The most distinctive residue of this site is a cysteine, held in a glycine-rich loop with another cysteine close by. It belongs to the target, a 2Fe-2S ferredoxin-type domain-containing protein from Cyanophyceae, a family in which such cysteines typically hold an iron-sulfur cluster. The binder is a helical miniprotein of 92 residues. Every structure and verdict below is a prediction model's reading of the interface, computed and never measured at the bench.

The target's sequence: MNKKLCKISFEQNYPDIHLNKNDNLSEYLTIQNSPILFGCRTGICGTCLVSIKGDIPPPSEEEKEILEIFAPENPQARLACQIQLTNDIEISPLT

The starting binder, which serves as the first reference: MSRRRRRERFVRRIKRIIKEKLPKLERKYKKNPTPNTPIVFYYIDIMKYLLDNFDDPEIFVLMLSIAELLENGDYEEAKEVFKKLMKLVAEQ

Here is the predicted structure of the unmutated complex.
Amino acid sequence: MNKKLCKISFEQNYPDIHLNKNDNLSEYLTIQNSPILFGCRTGICGTCLVSIKGDIPPPSEEEKEILEIFAPENPQARLACQIQLTNDIEISPLT
Amino acid sequence: MSRRRRRERFVRRIKRIIKEKLPKLERKYKKNPTPNTPIVFYYIDIMKYLLDNFDDPEIFVLMLSIAELLENGDYEEAKEVFKKLMKLVAEQ
Repeated sequence: MNKKLCKISFEQNYPDIHLNKNDNLSEYLTIQNSPILFGCRTGICGTCLVSIKGDIPPPSEEEKEILEIFAPENPQARLACQIQLTNDIEISPLT
Repeated sequence: MSRRRRRERFVRRIKRIIKEKLPKLERKYKKNPTPNTPIVFYYIDIMKYLLDNFDDPEIFVLMLSIAELLENGDYEEAKEVFKKLMKLVAEQ
């Protein structure tokens, strides 16, 4: 049984953060502790657009529509506010 | 459906949402002024100008983000998004 937290790793100069499974990244990641900006929680804005590596559930159809506008043909692109945190991830902003 | 038409529909949708939010945000800060009211009005004035002068979806998603951050009282985040917005506008 896995009792460990999920580890959130960033590309540079931010310490790893440990969160519980299914914690909402937007509630815990701030401008002080991460490079990720959360402008909305609905997934309609592109401020939380990230490249993500990790074994996590795929995007919903609504998320895919936004991703097609801002990051077409990028299989690692996600909206960080829409992530179901089920495993460790490495995350960086797409700007 | 074409990517261009999808983009145009998205732009219209986002502009409509921003136009609905900005007056509500103004009324909120007029009714209950805070030390942050002047900066909120400054952002709103800039965003009204951008709505009339640009049609770039990146600009509009940043504006929507600022409006929502201000609604939530997240002024430090709003400031950082505003910096990104002004950089993007300057590159146009």

The cysteine is C40, and C45 is its neighbor. Around them lie the target's I44 and G39, a nonpolar patch made by I31, L37 and F38, and a helical patch made by I66, I69 and F70. In the starting model, binder helix 1 places F10 against the helical patch, helix 3 runs over the cysteine loop, and helix 4 reaches I31 and L37. Each question below concerns a design made from the reference of that moment.

How would R13→Y with L69→V change the binder's engagement with the target? It is predicted to weaken engagement, so the reference stays. R13, on helix 1, only grazes the target's I44, while L69, on helix 3, rests against G39. The model finds no reliable placement for either new side chain. Valine is smaller than leucine and may cover G39 less well, but the two mutations are not separated.

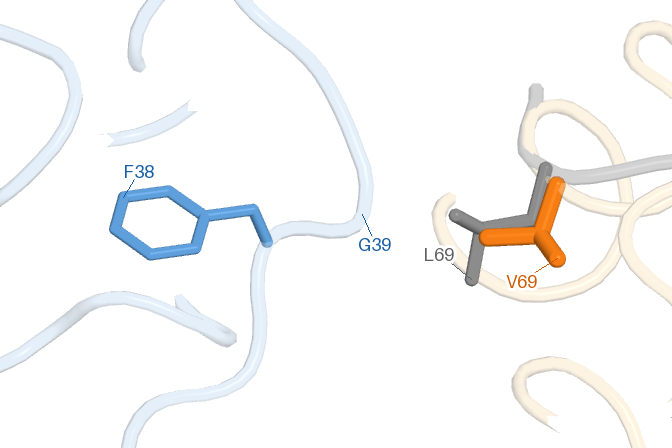
Close-up of L69→V with the target's F38 and G39; the old side chain is gray, the new one orange and the target's residues blue. These views use one predicted model apiece and draw its polar contacts as dashes; the text counts only contacts that most of the models share.

I would be grateful to learn whether the variant with E68→S and E77→M is expected to keep, gain or lose binding to the target. It is likely to gain binding, and both mutations are carried into a new reference. On helix 3, S68 keeps the contact that the binder's E68 made with the target's C40. On helix 4, E77 touched only I31, whereas M77 reaches I31, L37 and F38. A nonpolar side chain plausibly suits those nonpolar neighbors better than a charged one, though the pair was tested together.

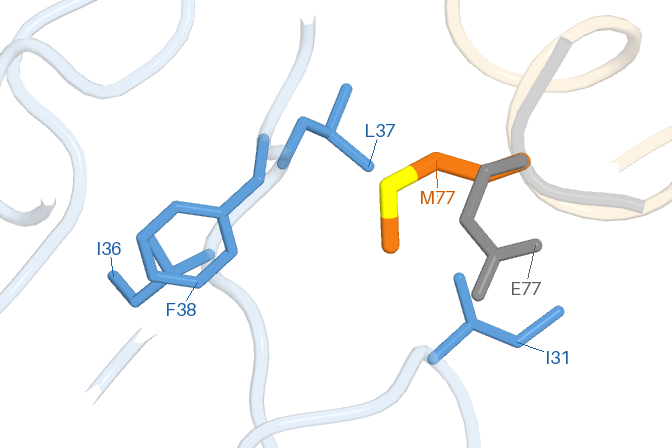
Close-up of E77→M with the target's I31, I36, L37 and F38.

Would swapping the reference for the variant with S68→H and E76→S improve our hit against the target? No, the prediction is a setback, and the reference stands. S68 sits against the target's C40; E76, on helix 4, touches I31 and hydrogen-bonds with Q32. Neither replacement is placed with confidence. Histidine is much bulkier than serine and may crowd the cysteine loop, but the change at E76 could equally matter.

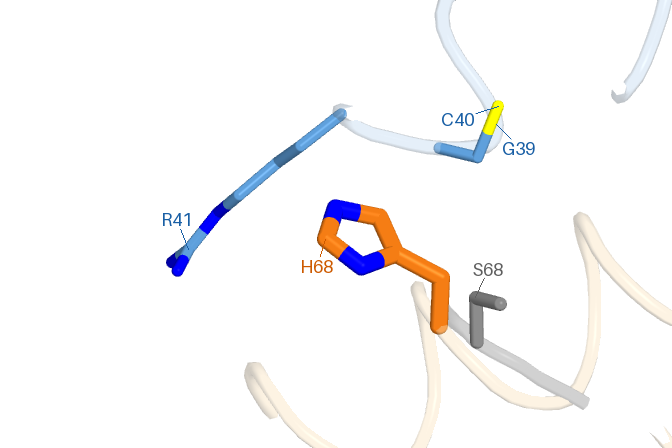
Close-up of S68→H with the target's G39, C40 and R41.

Can you tell me, please, whether binding to the target gets worse or better with I17→R and E76→Y together? Much worse, most likely, so neither is kept. I17, on helix 1, has only a light contact with the target's I44, and E76 has the same I31 and Q32 contacts as before. The model settles on no dependable position for R17 or Y76. A charged arginine is a poor match for a nonpolar neighbor such as I44, which may contribute; the share of each mutation is unknown.

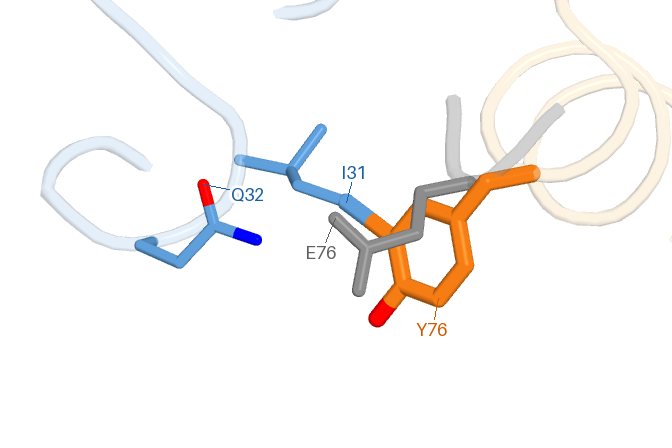
Close-up of E76→Y with the target's I31 and Q32.

Tell me whether F10→E, S65→F and E80→K, made together, affect how the binder binds the target. They seem to: predicted binding weakens greatly, and the reference is unchanged. F10 lies against the target's I66, I69 and F70; S65, on helix 3, touches and hydrogen-bonds with T47; E80, on helix 4, just reaches L37. None of the new side chains has a trustworthy pose. Putting a negative charge among nonpolar residues is a likely cost at F10, though three mutations share the result.

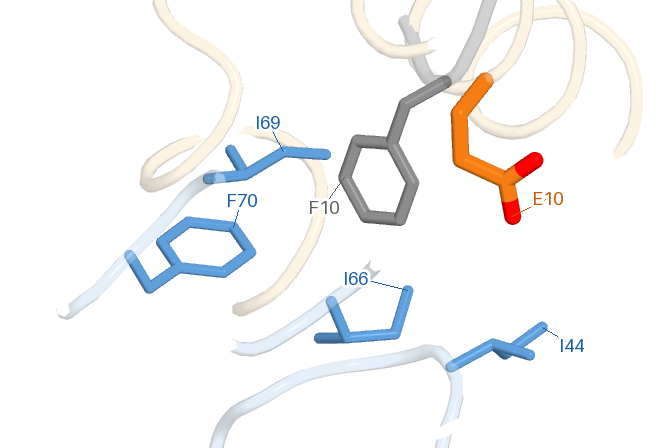
Close-up of F10→E, the variant laid onto the earlier design's pose, with the target's I44, I66, I69 and F70.

How would L69→D alone change the binder's engagement with the target? It is predicted to weaken engagement severely, and L69 remains in the reference. Here nothing else changes, so the loss belongs to this mutation. The leucine's contact with the target's G39 gives way to an aspartate the model cannot place confidently. Trading a nonpolar side chain for a charged one is the probable reason.

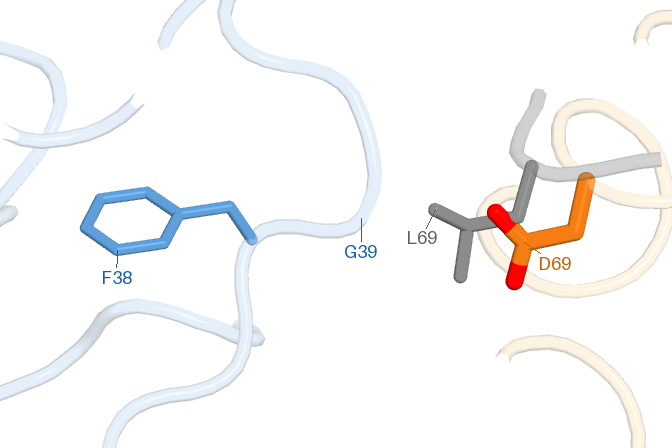
Close-up of L69→D with the target's F38 and G39.

I would be grateful to learn whether the I17→L variant is expected to keep, gain or lose binding to the target. It is likely to keep it, with no gain that would replace the reference. L17 makes the same light contact with the target's I44 that I17 made. The two side chains are similar in size and equally nonpolar, which fits the flat result.

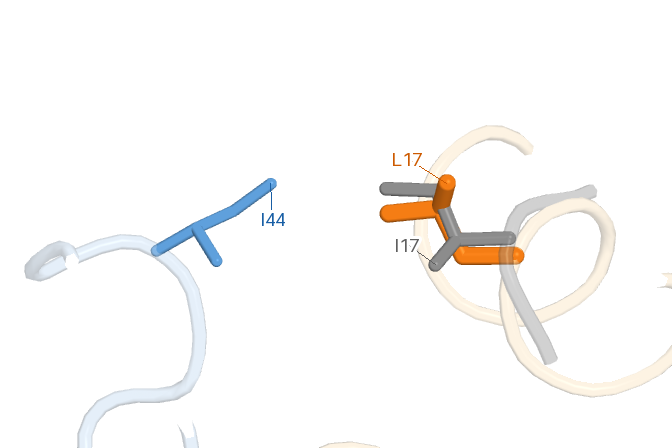
Close-up of I17→L with the target's I44.

Would swapping the reference for the variant with F10→A, L69→K and E80→D improve our hit against the target? No, the model predicts a large setback, and all three mutations are dropped. The old contacts are F10 with the target's I66, I69 and F70, L69 with G39, and E80 lightly with L37. No replacement has a reliable pose. Alanine lacks the aromatic ring and much of the bulk that F10 offers, a plausible loss, but the lysine at 69 may also hurt.

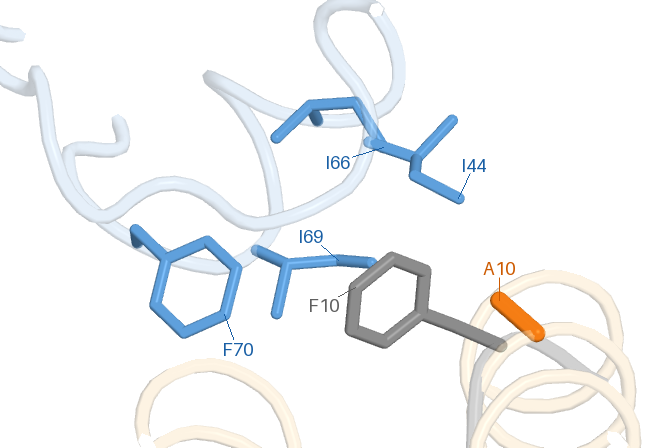
Close-up of F10→A, the variant laid onto the earlier design's pose, with the target's I44, I66, I69 and F70.

Can you tell me, please, whether binding to the target gets worse or better with the V61→G variant? Much better, most likely, and G61 joins S68 and M77 in the new reference. The gain is this mutation's own. On helix 3, V61 rested against the target's C45 and F70; G61 merely brushes C45 and T47. Nearby, P57 now meets I69 and L62 meets T47. Having no side chain, glycine may let its neighbors come closer, though the contacts alone do not account for so large a gain.

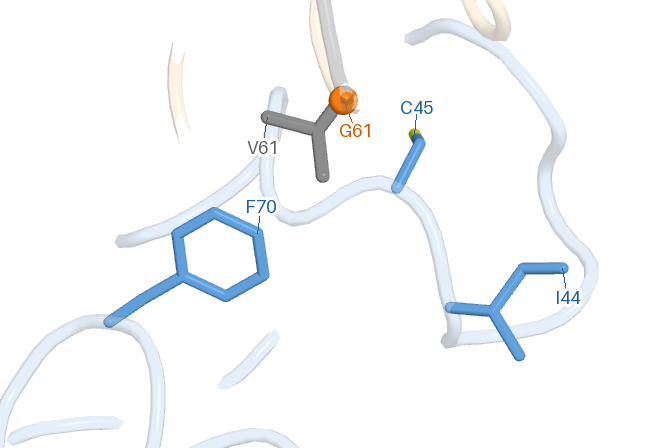
Close-up of V61→G with the target's I44, C45 and F70.

Tell me whether F10→Q, I14→M and L64→Y, made together, affect how the binder binds the target. They seem to: binding is predicted to weaken, and the reference holds. Q10 keeps I69 and its side chain hydrogen-bonds to the backbone of the target's I44, but contact with I66 and F70 goes. M14 touches I44 only lightly, and S68 loses C40. Y64, by contrast, adds C40 to the I44 and C45 contacts of L64. Polar glutamine probably replaces phenylalanine poorly here, yet the three effects cannot be divided.

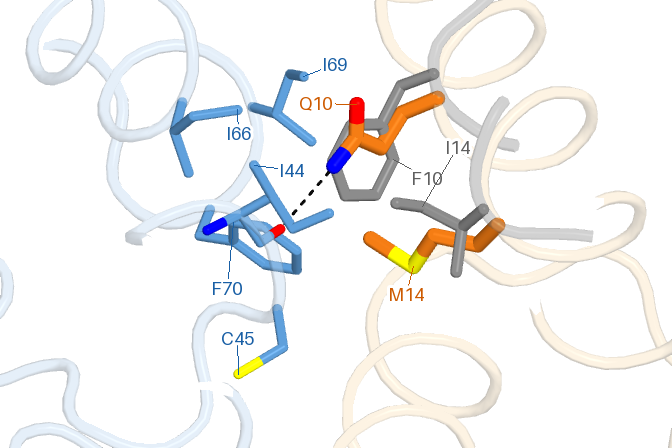
Close-up of F10→Q and I14→M with the target's I44, C45, I66, I69 and F70.

How would I39→M, L64→Y and S65→G change the binder's engagement with the target? Together they are predicted to strengthen engagement, and all three enter the new reference. Residue 39, on helix 2, has no steady target contact before or after. Y64 again touches the target's C40, I44 and C45, while G65 gives up the hydrogen bond to T47 and keeps only faint contacts. Elsewhere L69 gains F38, V81 gains T47, and D74 forms a salt bridge with R41, whose opposite charge suits it. F10 and I14 lose I44. Which mutation earns the gain is not shown.

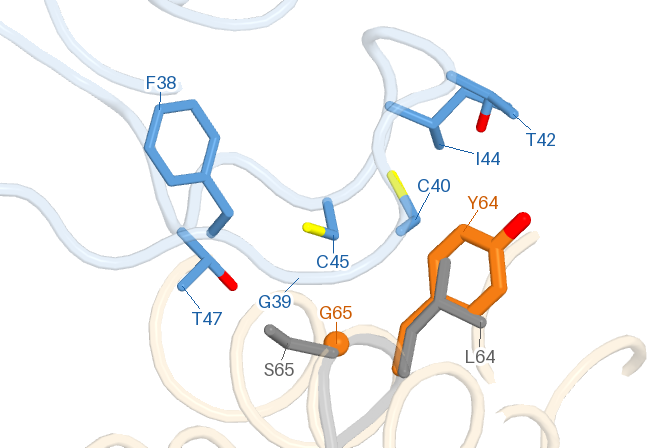
Close-up of L64→Y and S65→G with the target's F38, G39, C40, T42, I44, C45 and T47.

I would be grateful to learn whether the variant with P57→V and L69→D is expected to keep, gain or lose binding to the target. It is likely to keep it, so the reference does not move. V57 touches the target's I69 and F70, where P57 touched I69 alone. D69 loses F38 and G39 but forms a salt bridge with R41. That pairing of opposite charges may offset the lost nonpolar contact. The same aspartate was costly alone in an earlier reference; the different background, or V57, could explain the contrast.

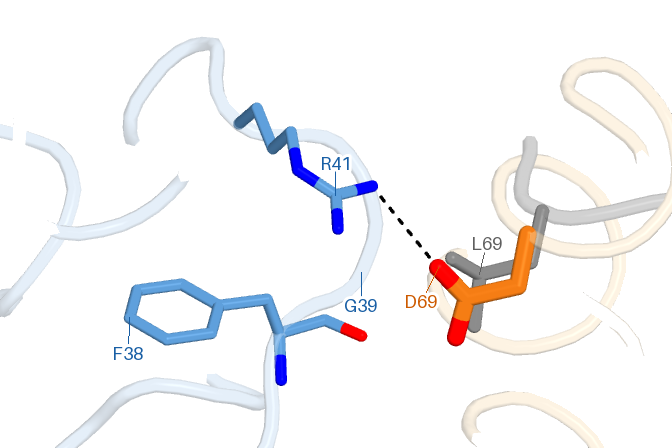
Close-up of L69→D with the target's F38, G39 and R41.

Would swapping the reference for the variant with E58→I, L62→N and S68→L improve our hit against the target? No, a setback is predicted, and none is adopted. I58 keeps the target's F70 and adds T95, and L68 still meets C40. N62, however, has only a slight hold on T47, and the D74 salt bridge with R41 disappears, as do Y64's contact with C40 and L69's with F38. Losing that charge pairing is one plausible cost; the mutation responsible remains unclear.

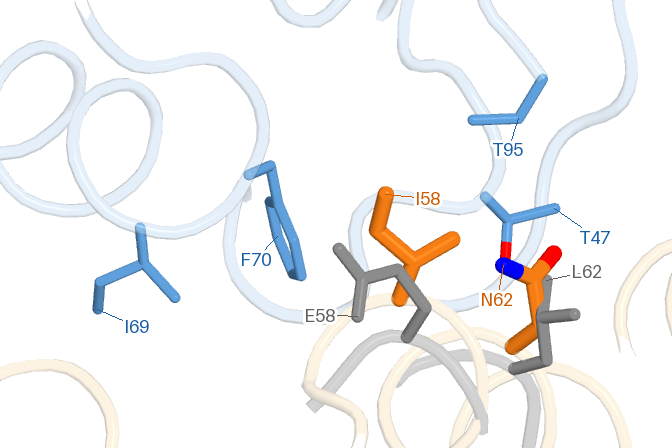
Close-up of E58→I and L62→N with the target's T47, I69, F70 and T95.

Can you tell me, please, whether binding to the target gets worse or better with R3→E, M77→F and E80→L together? Most likely neither, by the model's estimate, and the reference stays. E3, on helix 1, loosens the contact R3 had with the target's P72. F77 keeps I31, L37 and F38 and adds T30, while L80 holds the same I31 and L37 as E80. Phenylalanine, like methionine, is large and nonpolar, which fits its preserved contacts.

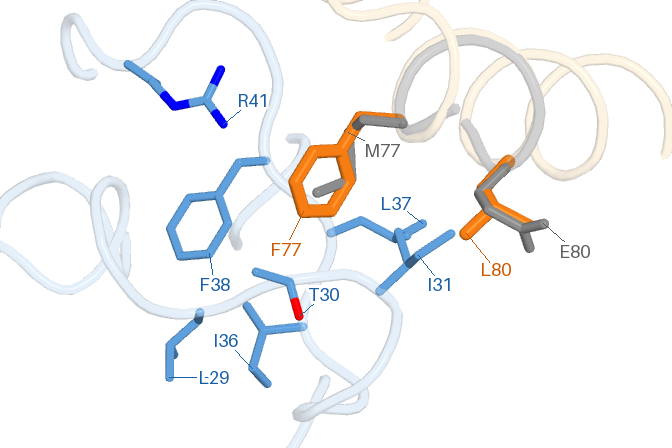
Close-up of M77→F and E80→L with the target's L29, T30, I31, I36, L37, F38 and R41.

Tell me whether I14→M and E76→D, made together, affect how the binder binds the target. They don't appear to: predicted binding is about the same, and the reference is kept. M14 sits more firmly against the target's I44 than I14 does, and D76 does likewise with I31. Both swaps preserve the character of the side chain, nonpolar in one case and negative in the other, which may be why little changes.

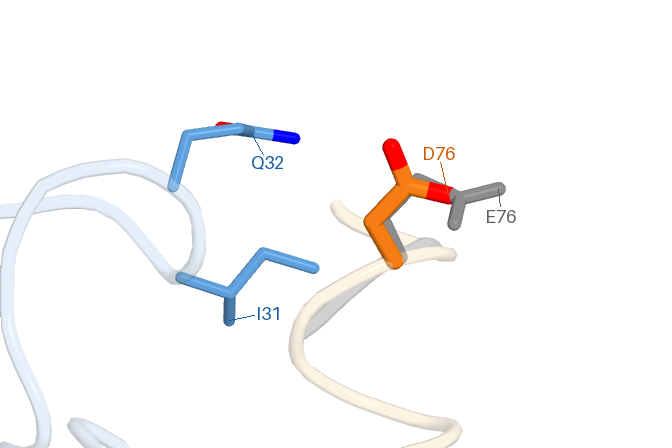
Close-up of E76→D with the target's I31 and Q32.

How would R3→M, E58→V and L69→Y change the binder's engagement with the target? They are predicted to weaken it greatly, and all three are set aside. M3 leaves the target's P72 for E68, and V58 stays on F70. Y69 keeps G39, and its side chain hydrogen-bonds to the backbone of F38. Yet F10 loses I66, S68 loses C40, and D74 loses its salt bridge with R41. The bulkier tyrosine may disturb the neighboring contacts, but the mutations are not separated.

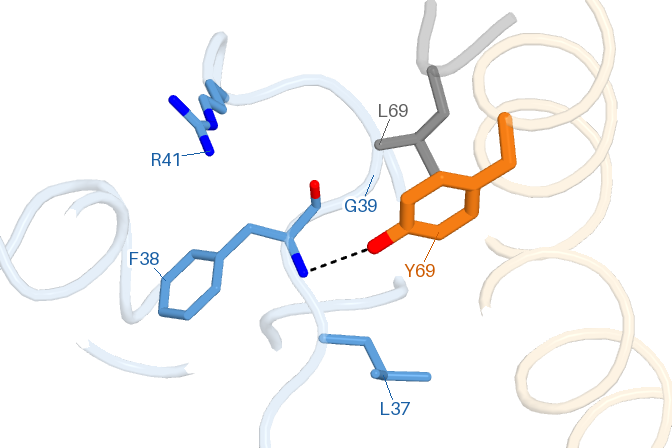
Close-up of L69→Y with the target's L37, F38, G39 and R41.

I would be grateful to learn whether the variant with F10→Q and R27→E is expected to keep, gain or lose binding to the target. It is likely to lose much of its binding, so F10 and R27 stay. Q10 retains the target's I69 but drops I66 and F70; contacts from R3 to P72, E58 to F70 and K84 to T95 vanish too. Residue 27, on helix 1, has no steady target contact either way. Polar glutamine in a nonpolar patch is therefore the likelier cause, though not an isolated one.

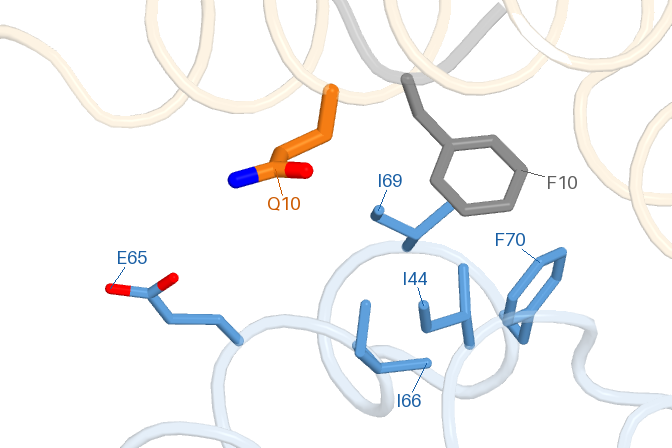
Close-up of F10→Q with the target's I44, E65, I66, I69 and F70.

The overall best is the reference that carries E68→S, E77→M, V61→G, I39→M, L64→Y and S65→G. It is predicted to be far better than the start, with a confidently modelled interface: MSRRRRRERFVRRIKRIIKEKLPKLERKYKKNPTPNTPMVFYYIDIMKYLLDNFDDPEIFGLMYGIASLLENGDYEMAKEVFKKLMKLVAEQ

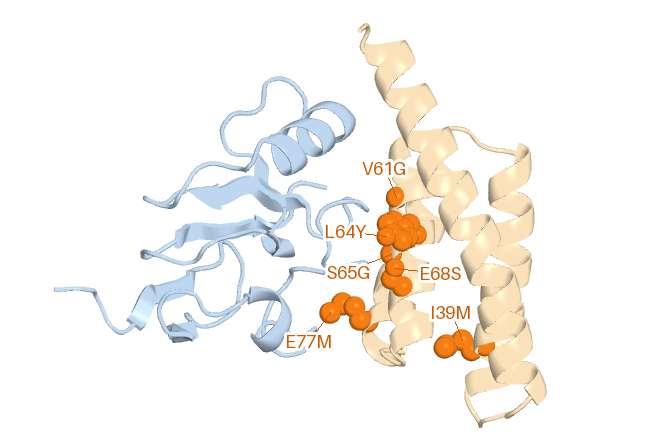
The whole final complex, with the target pale blue, the binder pale orange, and the side chains that differ from the start as orange spheres.

What, then, does this target want from a binder? The predictions favor a large, nonpolar, aromatic side chain at position 10, facing the target's I66, I69 and F70. Glutamate, alanine and glutamine there all appear in weakened designs, although always beside other mutations. Position 61 gives the clearest lesson: glycine alone brings a large predicted gain, so filling every gap is not always best.

Over the cysteine loop, a small serine at 68 is favored; histidine and leucine occur only in weaker designs, again in company. Tyrosine at 64 reaches C40, I44 and C45, but it appears in one better and one worse design, so its own value is open, as is that of glycine at 65. Leucine at 69 suits F38 and G39. Aspartate there is costly alone in one background and tolerated with V57 in another, where it pairs with R41. An acidic residue at 74 can also meet that arginine.

On helix 4, position 77 wants a large nonpolar side chain against I31, L37 and F38; methionine serves, and phenylalanine seems tolerated. Position 80 accepts glutamate or leucine beside L37, and K84 adds contacts with L37 and T95. At position 17, isoleucine and leucine are interchangeable, while arginine is best avoided, with the caution that it was never tested alone. Above all, the predictions advise against putting charged or polar groups into the nonpolar patches unless the target offers a partner for them.